# Mutations at the interface of a helical minibinder and a restriction-modification specificity protein

A histidine stood out at the binding site, set on a helix between an acidic patch and a stretch of leucines, isoleucines and methionines. It belonged to the target, a type I restriction modification DNA specificity domain-containing protein, which was paired with an 89-residue minibinder. All structures and binding effects described here were computed by structure prediction, and none was measured.

Target sequence: MTLKNYKTAKITEVADILGRPKKGTIYPEGCIGIQVSASKGETIYLDYDQEVDSKYVVVRPRGIIPYYLHLIVQRSMPVFLHRYRQGLNISAHDIRHMDITYHLDNEIQAHIALLMRTMEGKKE

Starting binder: MKEKEKKEAIEKIKKLLEKALNYFKDVSSNKKMAKIVEKFVKTIKSSPELLLKFAKSFSKFSEEEALKKLIDFLIDSAEFYEFFRDIFQ

Computed backbone of the complex, before any changes:
């Protein structure tokens, strides 16, 4: 367990950028939707297989705890929006340029993810 | 892990969590951080899955090393909680 072992890289090192959703396509649990239309920087985490609204670009985590990547993306959104938003929109292509800083230790990722998911559930 | 060892690790992590919370209450001028950490400690203690996960992960360190690591973890987690809270609340 190594808390200070982390890396800054492009999101594509730990995720596949699947692009805007195709009509009728079911995206698997663990994918992340990043809002690219209408500028608020909203992200969603898919808790189950589902269709995704066309305002998002779909990102599939790879080699990283999916919910943890969702948290990392949320943290990165303010800086990313500042650099890449034009008016109210972000180009779907520009998601590949998002810089993220993340813990390399999967055990740390899992502890953070589980704690934050548990905090979310305990609100109700 | 044997049931006796699991019980001992759980009691150890409960004590470490209280020590960490007291650290934030005693040395932090930031009452917001202490309140966030208190929520984390309560959540960990009240969730059997979380408690066991922390017990297993921290049982391999000395008490002093485990406490330092736990404090650092709680600081890192508080940064995510600030973003997370605003979106989901």
């Amino acid at each position: 367990m190594t808390l200070k072992n982390y890396k800054t890289a492009k999101i594509t090192e730990v995720a596949d950028i699947l692009g805007r959703p195709k009509k009728g396509t079911i995206y698997p649990e663990g994918c992340i939707g990043i809002q690219v239309s209408a500028s608020k920087g909203e992200t969603i985490y898919l808790d189950y297989d589902q269709e995704v609204d066309s305002k998002y670009v779909v990102v599939r985590p790879r080699g990283i705890i999916p919910y943890y990547l969702h948290l990392i993306v949320q943290r990165s959104m303010p800086v990313f929006l500042h650099r890449y938003r034009q008016g109210l929109n972000i180009s779907a292509h520009d998601i590949r340029h998002m810089d993220i800083t993340y813990h390399l230790d999967n055990e740390i990722q899992a502890h953070i993810a589980l704690l934050m998911r548990t905090m979310e559930g305990k609100k109700e | 892990m044997k049931e006796k060892e699991k019980k001992e690790a759980i009691e150890k992590i409960k004590k470490l969590l209280e020590k960490a919370l007291n650290y934030f209450k005693d040395v932090s001028s930031n009452k917001k951080m202490a309140k966030i950490v208190e929520k984390f400690v309560k959540t960990i203690k009240s969730s059997p899955e979380l408690l066991l996960k922390f017990a297993k992960s921290f049982s391999k360190f000395s008490e002093e090393e485990a406490l330092k690591k736990l404090i650092d973890f709680l600081i890192d987690s508080a940064e995510f909680y600030e973003f997370f809270r605003d979106i989901f609340q």

Each variant was made from the baseline, meaning the best design up to that point, and compared with it. Mutated residues always belong to the binder.

## 1. Asp76 to Gly

Mutating Asp76 to Gly improved predicted binding. The aspartate, on binder helix 4, had hydrogen-bonded to target His103, whereas glycine only grazed target Tyr6 and Ile112. Other contacts shifted: binder Lys69 gained a salt bridge to target Asp105, and binder Leu50 left target Leu115. Removing a charge beside a hydrophobic surface may have let the helix settle better. This variant became the baseline.

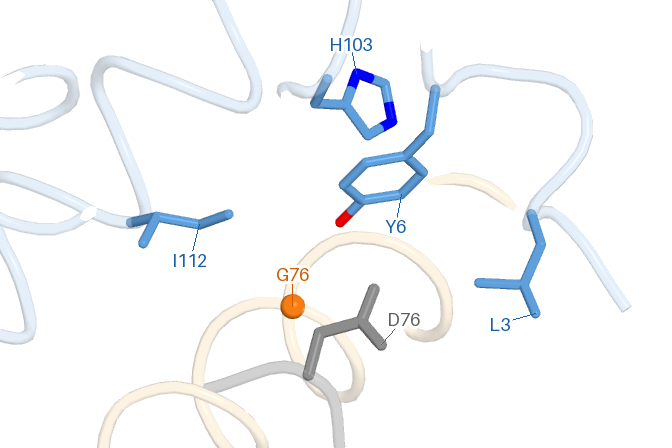
Asp76 to Gly, with the old side chain in gray, the new residue in orange, and target Leu3, Tyr6, His103 and Ile112 in blue. Dashes in these pictures mark polar contacts in a single prediction; the text goes by what most predictions agree on, which may be fewer bonds.

## 2. Ser57 to Gly

Predicted binding was essentially unchanged by Ser57 to Gly. Helix 3 gave up a hydrogen bond to target His111, which suggested that this bond contributed little. The baseline kept serine.

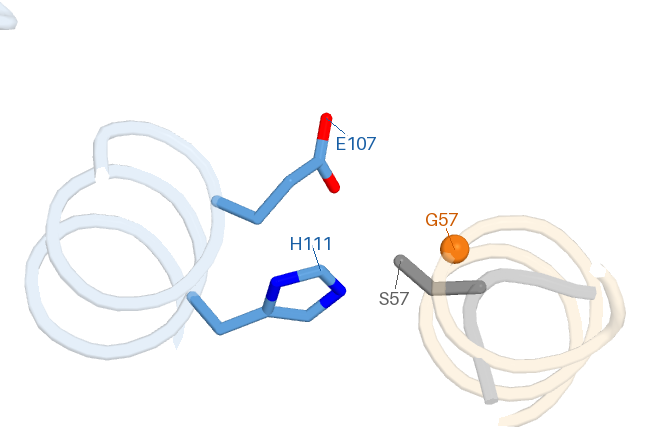
Ser57 to Gly beside target Glu107 and His111.

## 3. Tyr23 to Trp, Thr43 to Trp, Phe54 to Lys, Phe73 to His

These mutations were strongly disfavored by the calculation, which could not place the binder reliably. In the baseline, Phe54 lay against target His111, and Phe73 against target Ile108, His111, Ile112 and Leu115. Polar replacements may have suited this largely nonpolar face poorly, although the bulky tryptophans could also have been responsible.

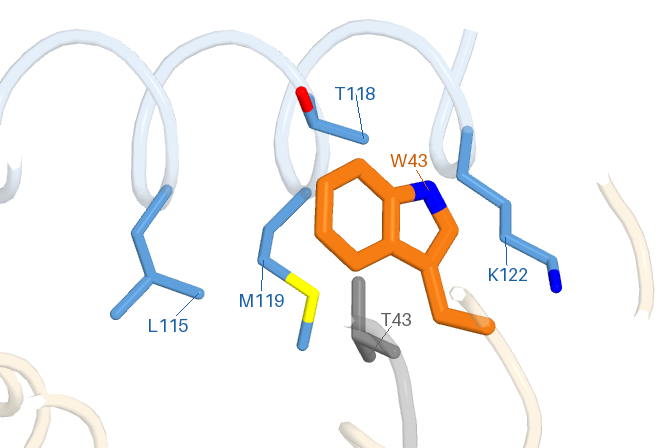
Thr43 to Trp with target Leu115, Thr118, Met119 and Lys122.

## 4. Phe40 to Ile, Ile44 to Phe, Leu50 to Trp, Lys53 to Arg

This variant brought a large predicted loss. On helix 2, Phe40 had spanned target Leu115, Met116 and Met119, but isoleucine reached only Leu115. The new Phe44 and Trp50 also pressed on that leucine, while Arg53 made only slight contact. Lost methionine packing and crowding around Leu115 were both plausible causes.

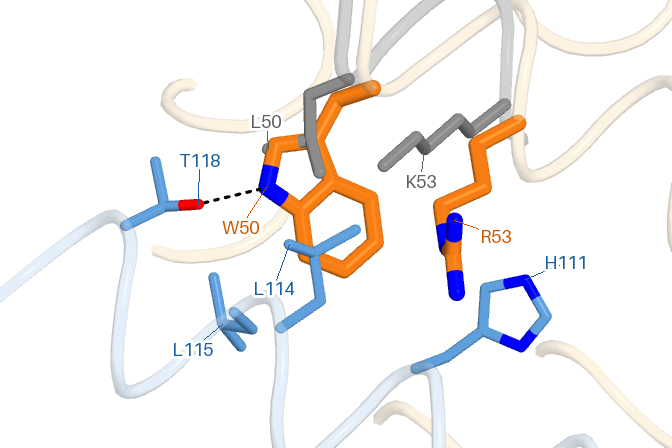
Leu50 to Trp and Lys53 to Arg with target His111, Leu114, Leu115 and Thr118.

## 5. Ser77 to Val

Predicted affinity decreased sharply with Ser77 to Val. The serine, on helix 4, had brushed target Ile112, Leu115 and Met116. Valine packed against Leu115, but binder Phe40 lost target Met116, and binder Asp72 lost its hydrogen bonds to target Asn5 and His103. A side chain branched close to the backbone may have nudged the helix out of position.

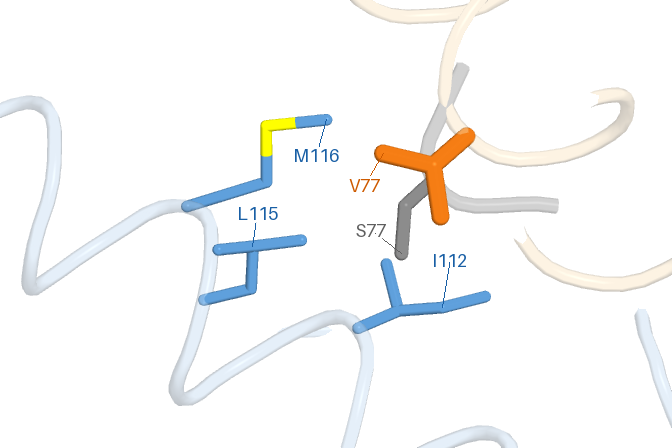
Ser77 to Val facing target Ile112, Leu115 and Met116.

## 6. Phe54 to Ser, Ile87 to Gln, Phe88 to Leu, Gln89 to Tyr

The calculation neither favored nor disfavored this set, and it was not retained. Ser54 scarcely reached target His111, and the binder's last three residues no longer held target Met116, Met119, Glu120 or Lys123. Those contacts appeared dispensable, unless new packing by binder Thr43 and Leu50 compensated.

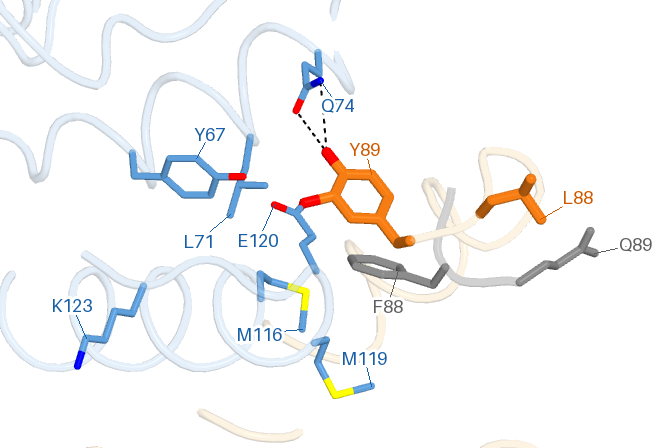
Phe88 to Leu and Gln89 to Tyr with target residues including Met116, Met119, Glu120 and Lys123.

## 7. Asp26 to Lys, Leu50 to Ile, Ile71 to Leu, Ile75 to Val

These mutations left predicted binding about the same, so the baseline stood. Ile50 preserved the packing on target Leu114 and Thr118, binder Leu71 and Val75 touched target Met1, and position 26 stayed off the interface. Exchanges among similar aliphatic side chains seemed to be tolerated here.

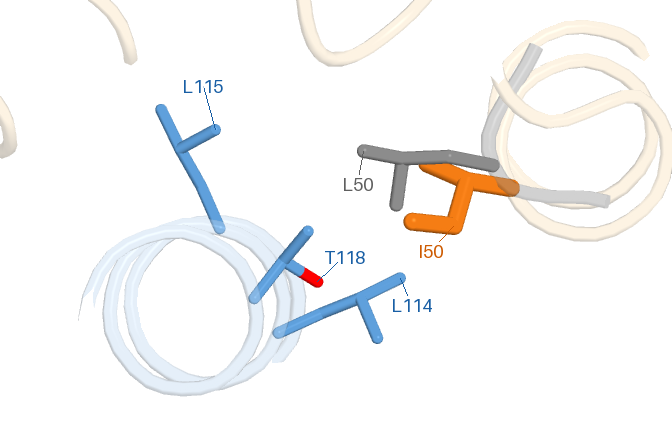
Leu50 to Ile beside target Leu114, Leu115 and Thr118.

## 8. Phe80 to Met

Phe80 to Met greatly reduced predicted binding. The ring had projected from helix 4 into a pocket formed by target Tyr68, Leu71, Ile72, Arg75, Ile112 and Met116. Methionine kept only Leu71 and Met116, and a salt bridge from binder Glu79 to target Arg75 disappeared. In this background, the slimmer side chain probably left the pocket underfilled.

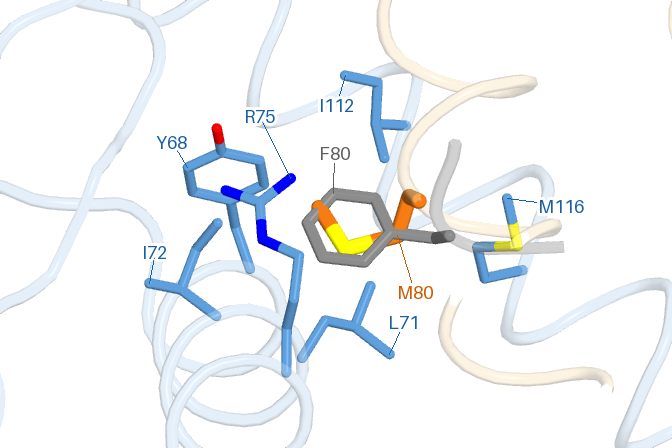
Phe80 to Met among target Tyr68, Leu71, Ile72, Arg75, Ile112 and Met116.

## 9. Phe80 to Gln

A large predicted loss followed from Phe80 to Gln, and no dependable model of the complex emerged. The likely difficulty was placing a polar amide in a mostly hydrophobic pocket.

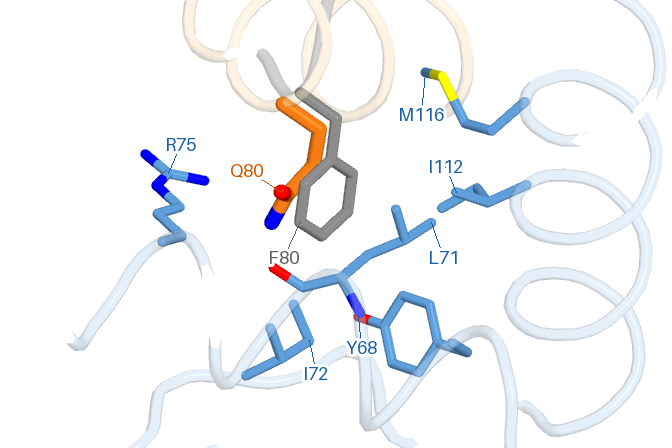
Phe80 to Gln among target Tyr68, Leu71, Ile72, Arg75, Ile112 and Met116.

## 10. Ser57 to Tyr, Phe58 to Ala, Asp72 to Arg, Phe73 to Tyr

The calculation heavily disfavored this combination and left the binding geometry uncertain. Ser57, Phe58 and Phe73 had all met target His111, while Asp72 had hydrogen-bonded to target Asn5 and His103. Either reshaping the surface around His111 or reversing the charge at position 72 could have disrupted the fit.

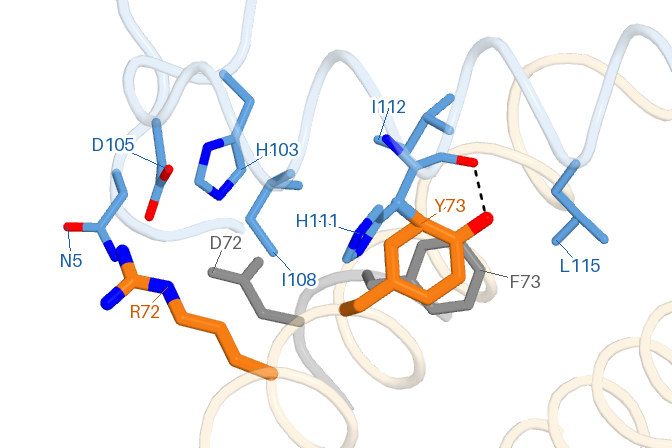
Phe73 to Tyr and Asp72 to Arg with target residues including Asn5, His103, Ile108 and His111.

## 11. Thr43 to Ile, Leu50 to Tyr, Ile71 to Leu, Phe88 to Tyr

Predicted affinity held level in this variant, which was not carried forward. Tyr50 hydrogen-bonded to target Thr118 and the backbone of Leu114, and Ile43 rested on target Met119. Meanwhile, Tyr88 withdrew from target Met116, Met119 and Glu120. The gains and losses may have cancelled, or may all have been minor.

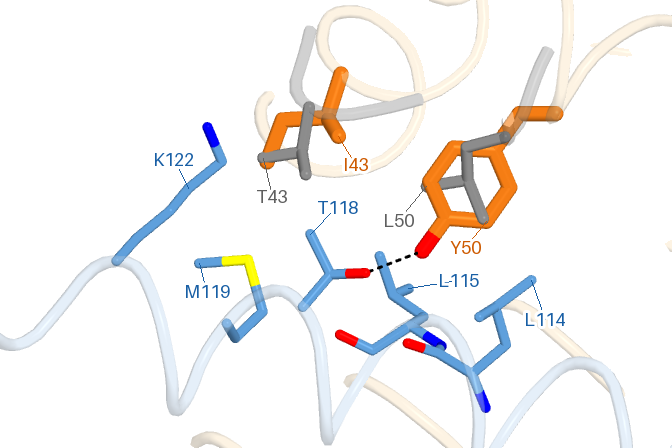
Leu50 to Tyr and Thr43 to Ile with target Leu114, Leu115, Thr118, Met119 and Lys122.

## 12. Asp86 to Gln

Asp86 to Gln produced no appreciable predicted gain or loss. The aspartate, near the end of helix 4, had only skimmed target Lys123, and glutamine found no stable partner. The baseline was unaltered.

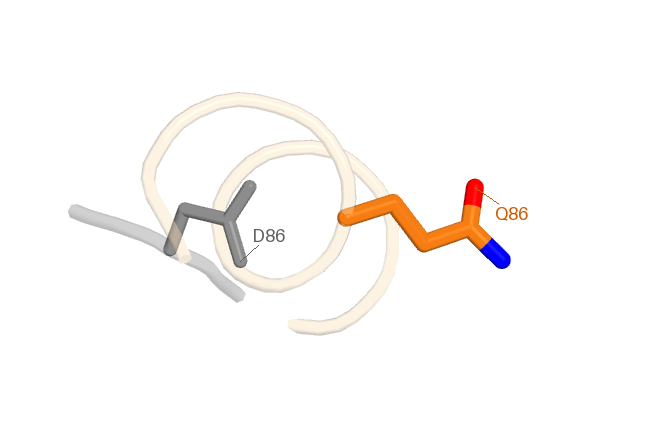
Asp86 to Gln, with the old binder superposed on the new pose and no target residue near enough to draw.

## 13. Tyr23 to Phe, Ile71 to Arg, Gly76 to Leu, Phe88 to Trp

Predicted binding was reduced by these mutations. Positions 23 and 71 both lost target Met1, while Trp88 kept the contacts of the phenylalanine. Leu76 packed against target His103 and Ile112, and several contact shifts seen in variant 1 were reversed. This hinted that position 76 was better left small, although the mutation was not tested alone.

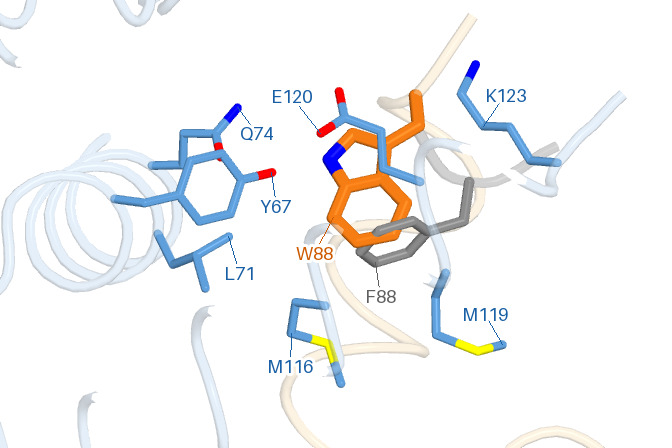
Phe88 to Trp, with the old binder superposed on the new pose, near target residues including Met116, Met119 and Glu120.

## 14. Lys60 to Met, Ile71 to Met, Phe80 to Tyr, Phe83 to Leu

With this set, predicted affinity fell steeply and the binder had no well-defined placement. Lys60 had formed a salt bridge with target Glu107, and Phe83 had lain on target Arg75 and Pro78. Losing those interactions, or bringing a hydroxyl into the pocket around position 80, might have accounted for the result.

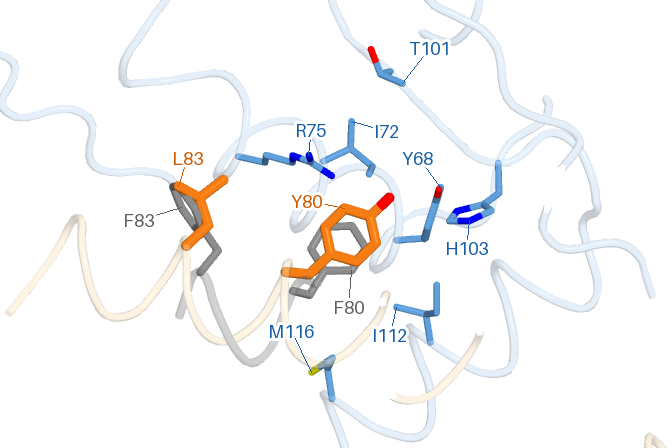
Phe80 to Tyr and Phe83 to Leu with target residues including Tyr68, Ile72, Arg75 and Ile112.

## 15. Phe73 to Leu

The calculation was indifferent to Phe73 to Leu. Leucine lost target Leu115 but still covered Ile108, His111 and Ile112, so a hydrophobic side chain without a ring appeared sufficient. Phenylalanine remained in the baseline.

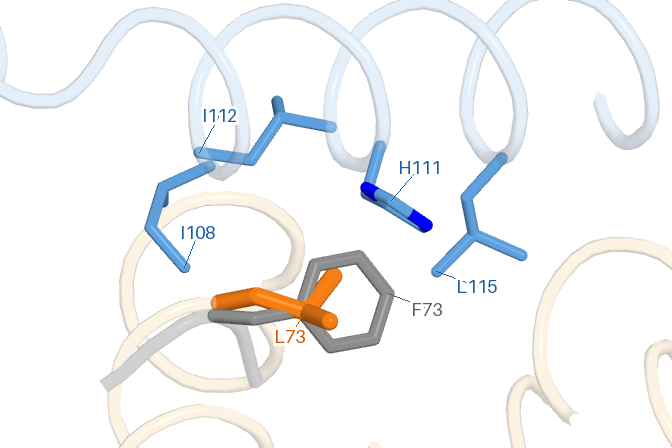
Phe73 to Leu against target Ile108, His111, Ile112 and Leu115.

## 16. Phe61 to Tyr, Lys69 to Arg, Phe80 to Met, Phe84 to His

Together these mutations gave a predicted gain, and all four joined Gly76 in the baseline. Loop residue 61, previously without a lasting contact, now hydrogen-bonded to target Glu107. Arg69 kept the salt bridge to target Asp105, added another to Glu107 and packed on Ile108, consistent with the broad reach of a guanidinium group. His84 retained packing on target Gln74, extended it to target Leu71, and hydrogen-bonded to Gln74 and the Leu71 backbone, which a phenyl ring cannot do.

Met80 touched target Leu71, Ile72 and Met116. Since it had been strongly disfavored alone, the new polar contacts may have offset its cost or helped to seat it. No single mutation could be credited.

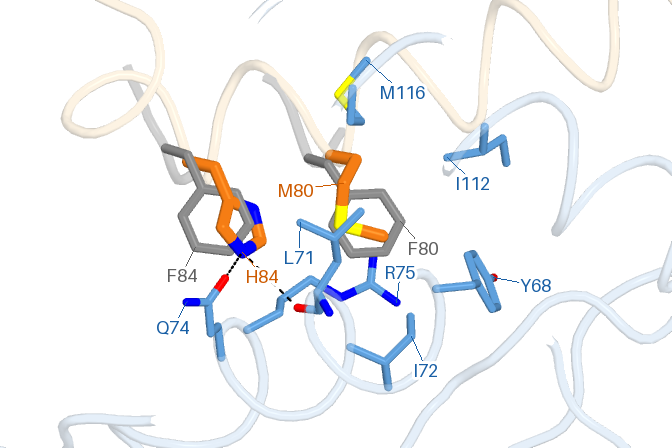
Phe80 to Met and Phe84 to His with target residues including Leu71, Ile72, Gln74 and Met116.

## 17. Ser77 to Leu

Predicted binding was about the same after Ser77 to Leu, and serine was kept. Leucine packed on target Ile112, Leu115 and Met116, but binder Phe40 and Thr43 lost contacts on the same target helix. The contrast with valine could have reflected leucine's more distant branch point or the altered baseline.

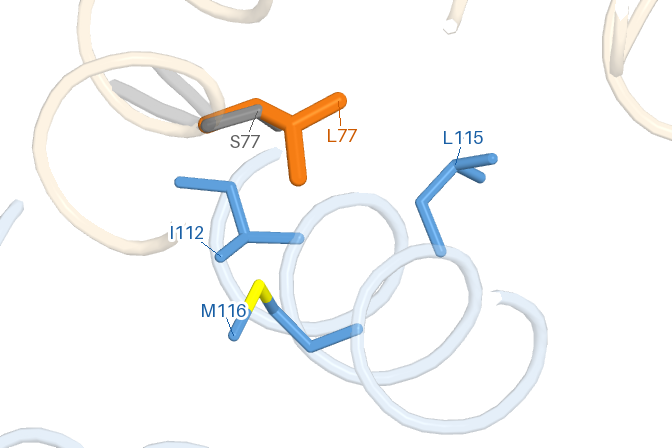
Ser77 to Leu facing target Ile112, Leu115 and Met116.

## 18. Lys39 to Arg, Phe54 to Tyr, Arg69 to Glu, Phe83 to Ile

This variant was strongly disfavored by the calculation and yielded no trustworthy bound structure. Glu69 put a negative charge where arginine had paired with target Asp105 and Glu107, making repulsion a reasonable explanation. The other mutations also altered interface residues and may have contributed.

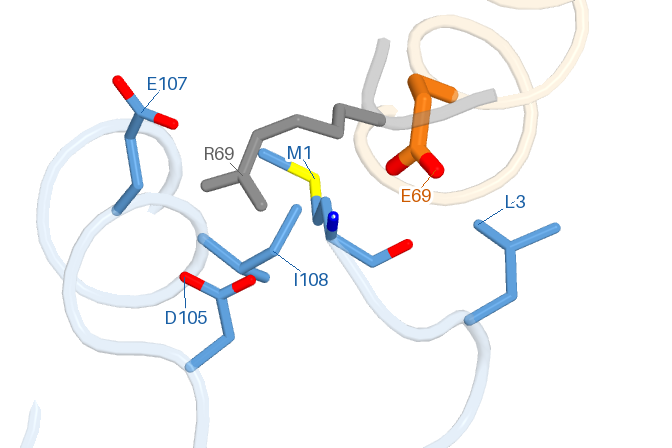
Arg69 to Glu with target Met1, Leu3, Asp105, Glu107 and Ile108.

## 19. Met80 to Ile

Met80 to Ile had little effect on predicted affinity and was not adopted. Isoleucine held target Leu71 and Met116 but not Ile72, and binder His84 lost its hydrogen bond to the target backbone. In this background, the pocket seemed to accept either nonpolar side chain.

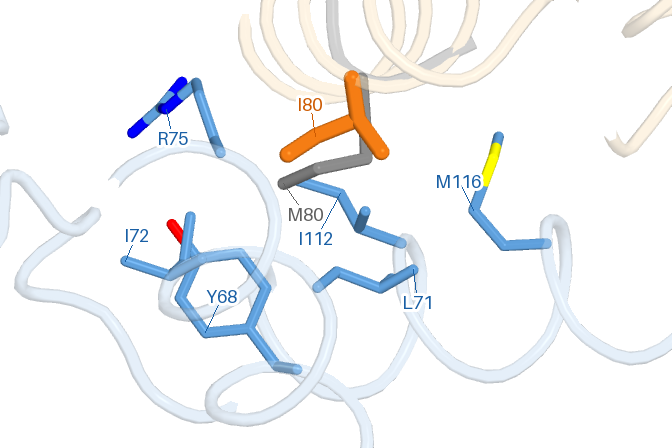
Met80 to Ile among target Tyr68, Leu71, Ile72, Arg75, Ile112 and Met116.

## The resulting design and the target's preferences

Variant 16 was the best overall, with predicted binding greatly improved over the start. It carried Phe61 to Tyr, Lys69 to Arg, Asp76 to Gly, Phe80 to Met and Phe84 to His.

Final binder: MKEKEKKEAIEKIKKLLEKALNYFKDVSSNKKMAKIVEKFVKTIKSSPELLLKFAKSFSKYSEEEALKRLIDFLIGSAEMYEFHRDIFQ

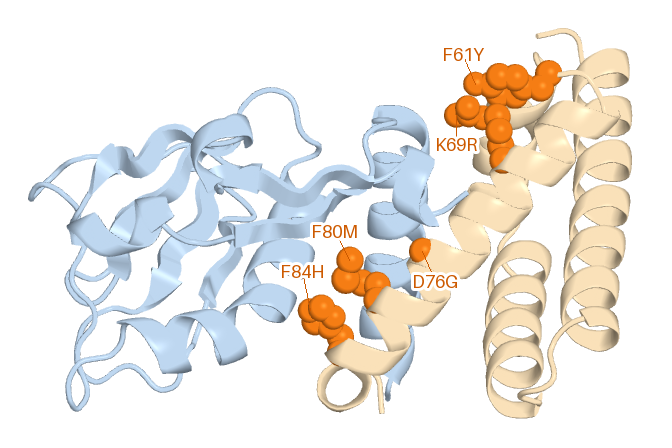
The final complex, with the target in pale blue, the binder in pale orange and the side chains that differ from the start as orange spheres.

The predictions favored a hydrophobic center with polar contacts at either end. Binder Phe40 and Phe73 covered the target helix from Ile108 to Met119, and leucine served about as well at 73. Position 80 called for a nonpolar side chain against target Leu71 and Met116, with methionine or isoleucine adequate once positions 61, 69 and 84 had changed. Glycine was the preferred residue among those tried at 76, and the only improvement isolated to one mutation.

At one end, the favored design met target Asp105 and Glu107 with cations and a hydrogen-bond donor (binder Lys60, Arg69 and Tyr61), and kept binder Asp72 bonded to target Asn5 and His103. At the other, the polar ring of binder His84 engaged target Leu71 and Gln74. Binder positions 57 and 86 to 89 tolerated the loss of their contacts.

The calculations argued most directly against glutamine at 80, methionine at 80 without accompanying changes, and valine at 77. On the weaker evidence of combined mutations, they also disfavored an acid at 69, arginine at 72, polar rings at 73 and a smaller side chain at 40.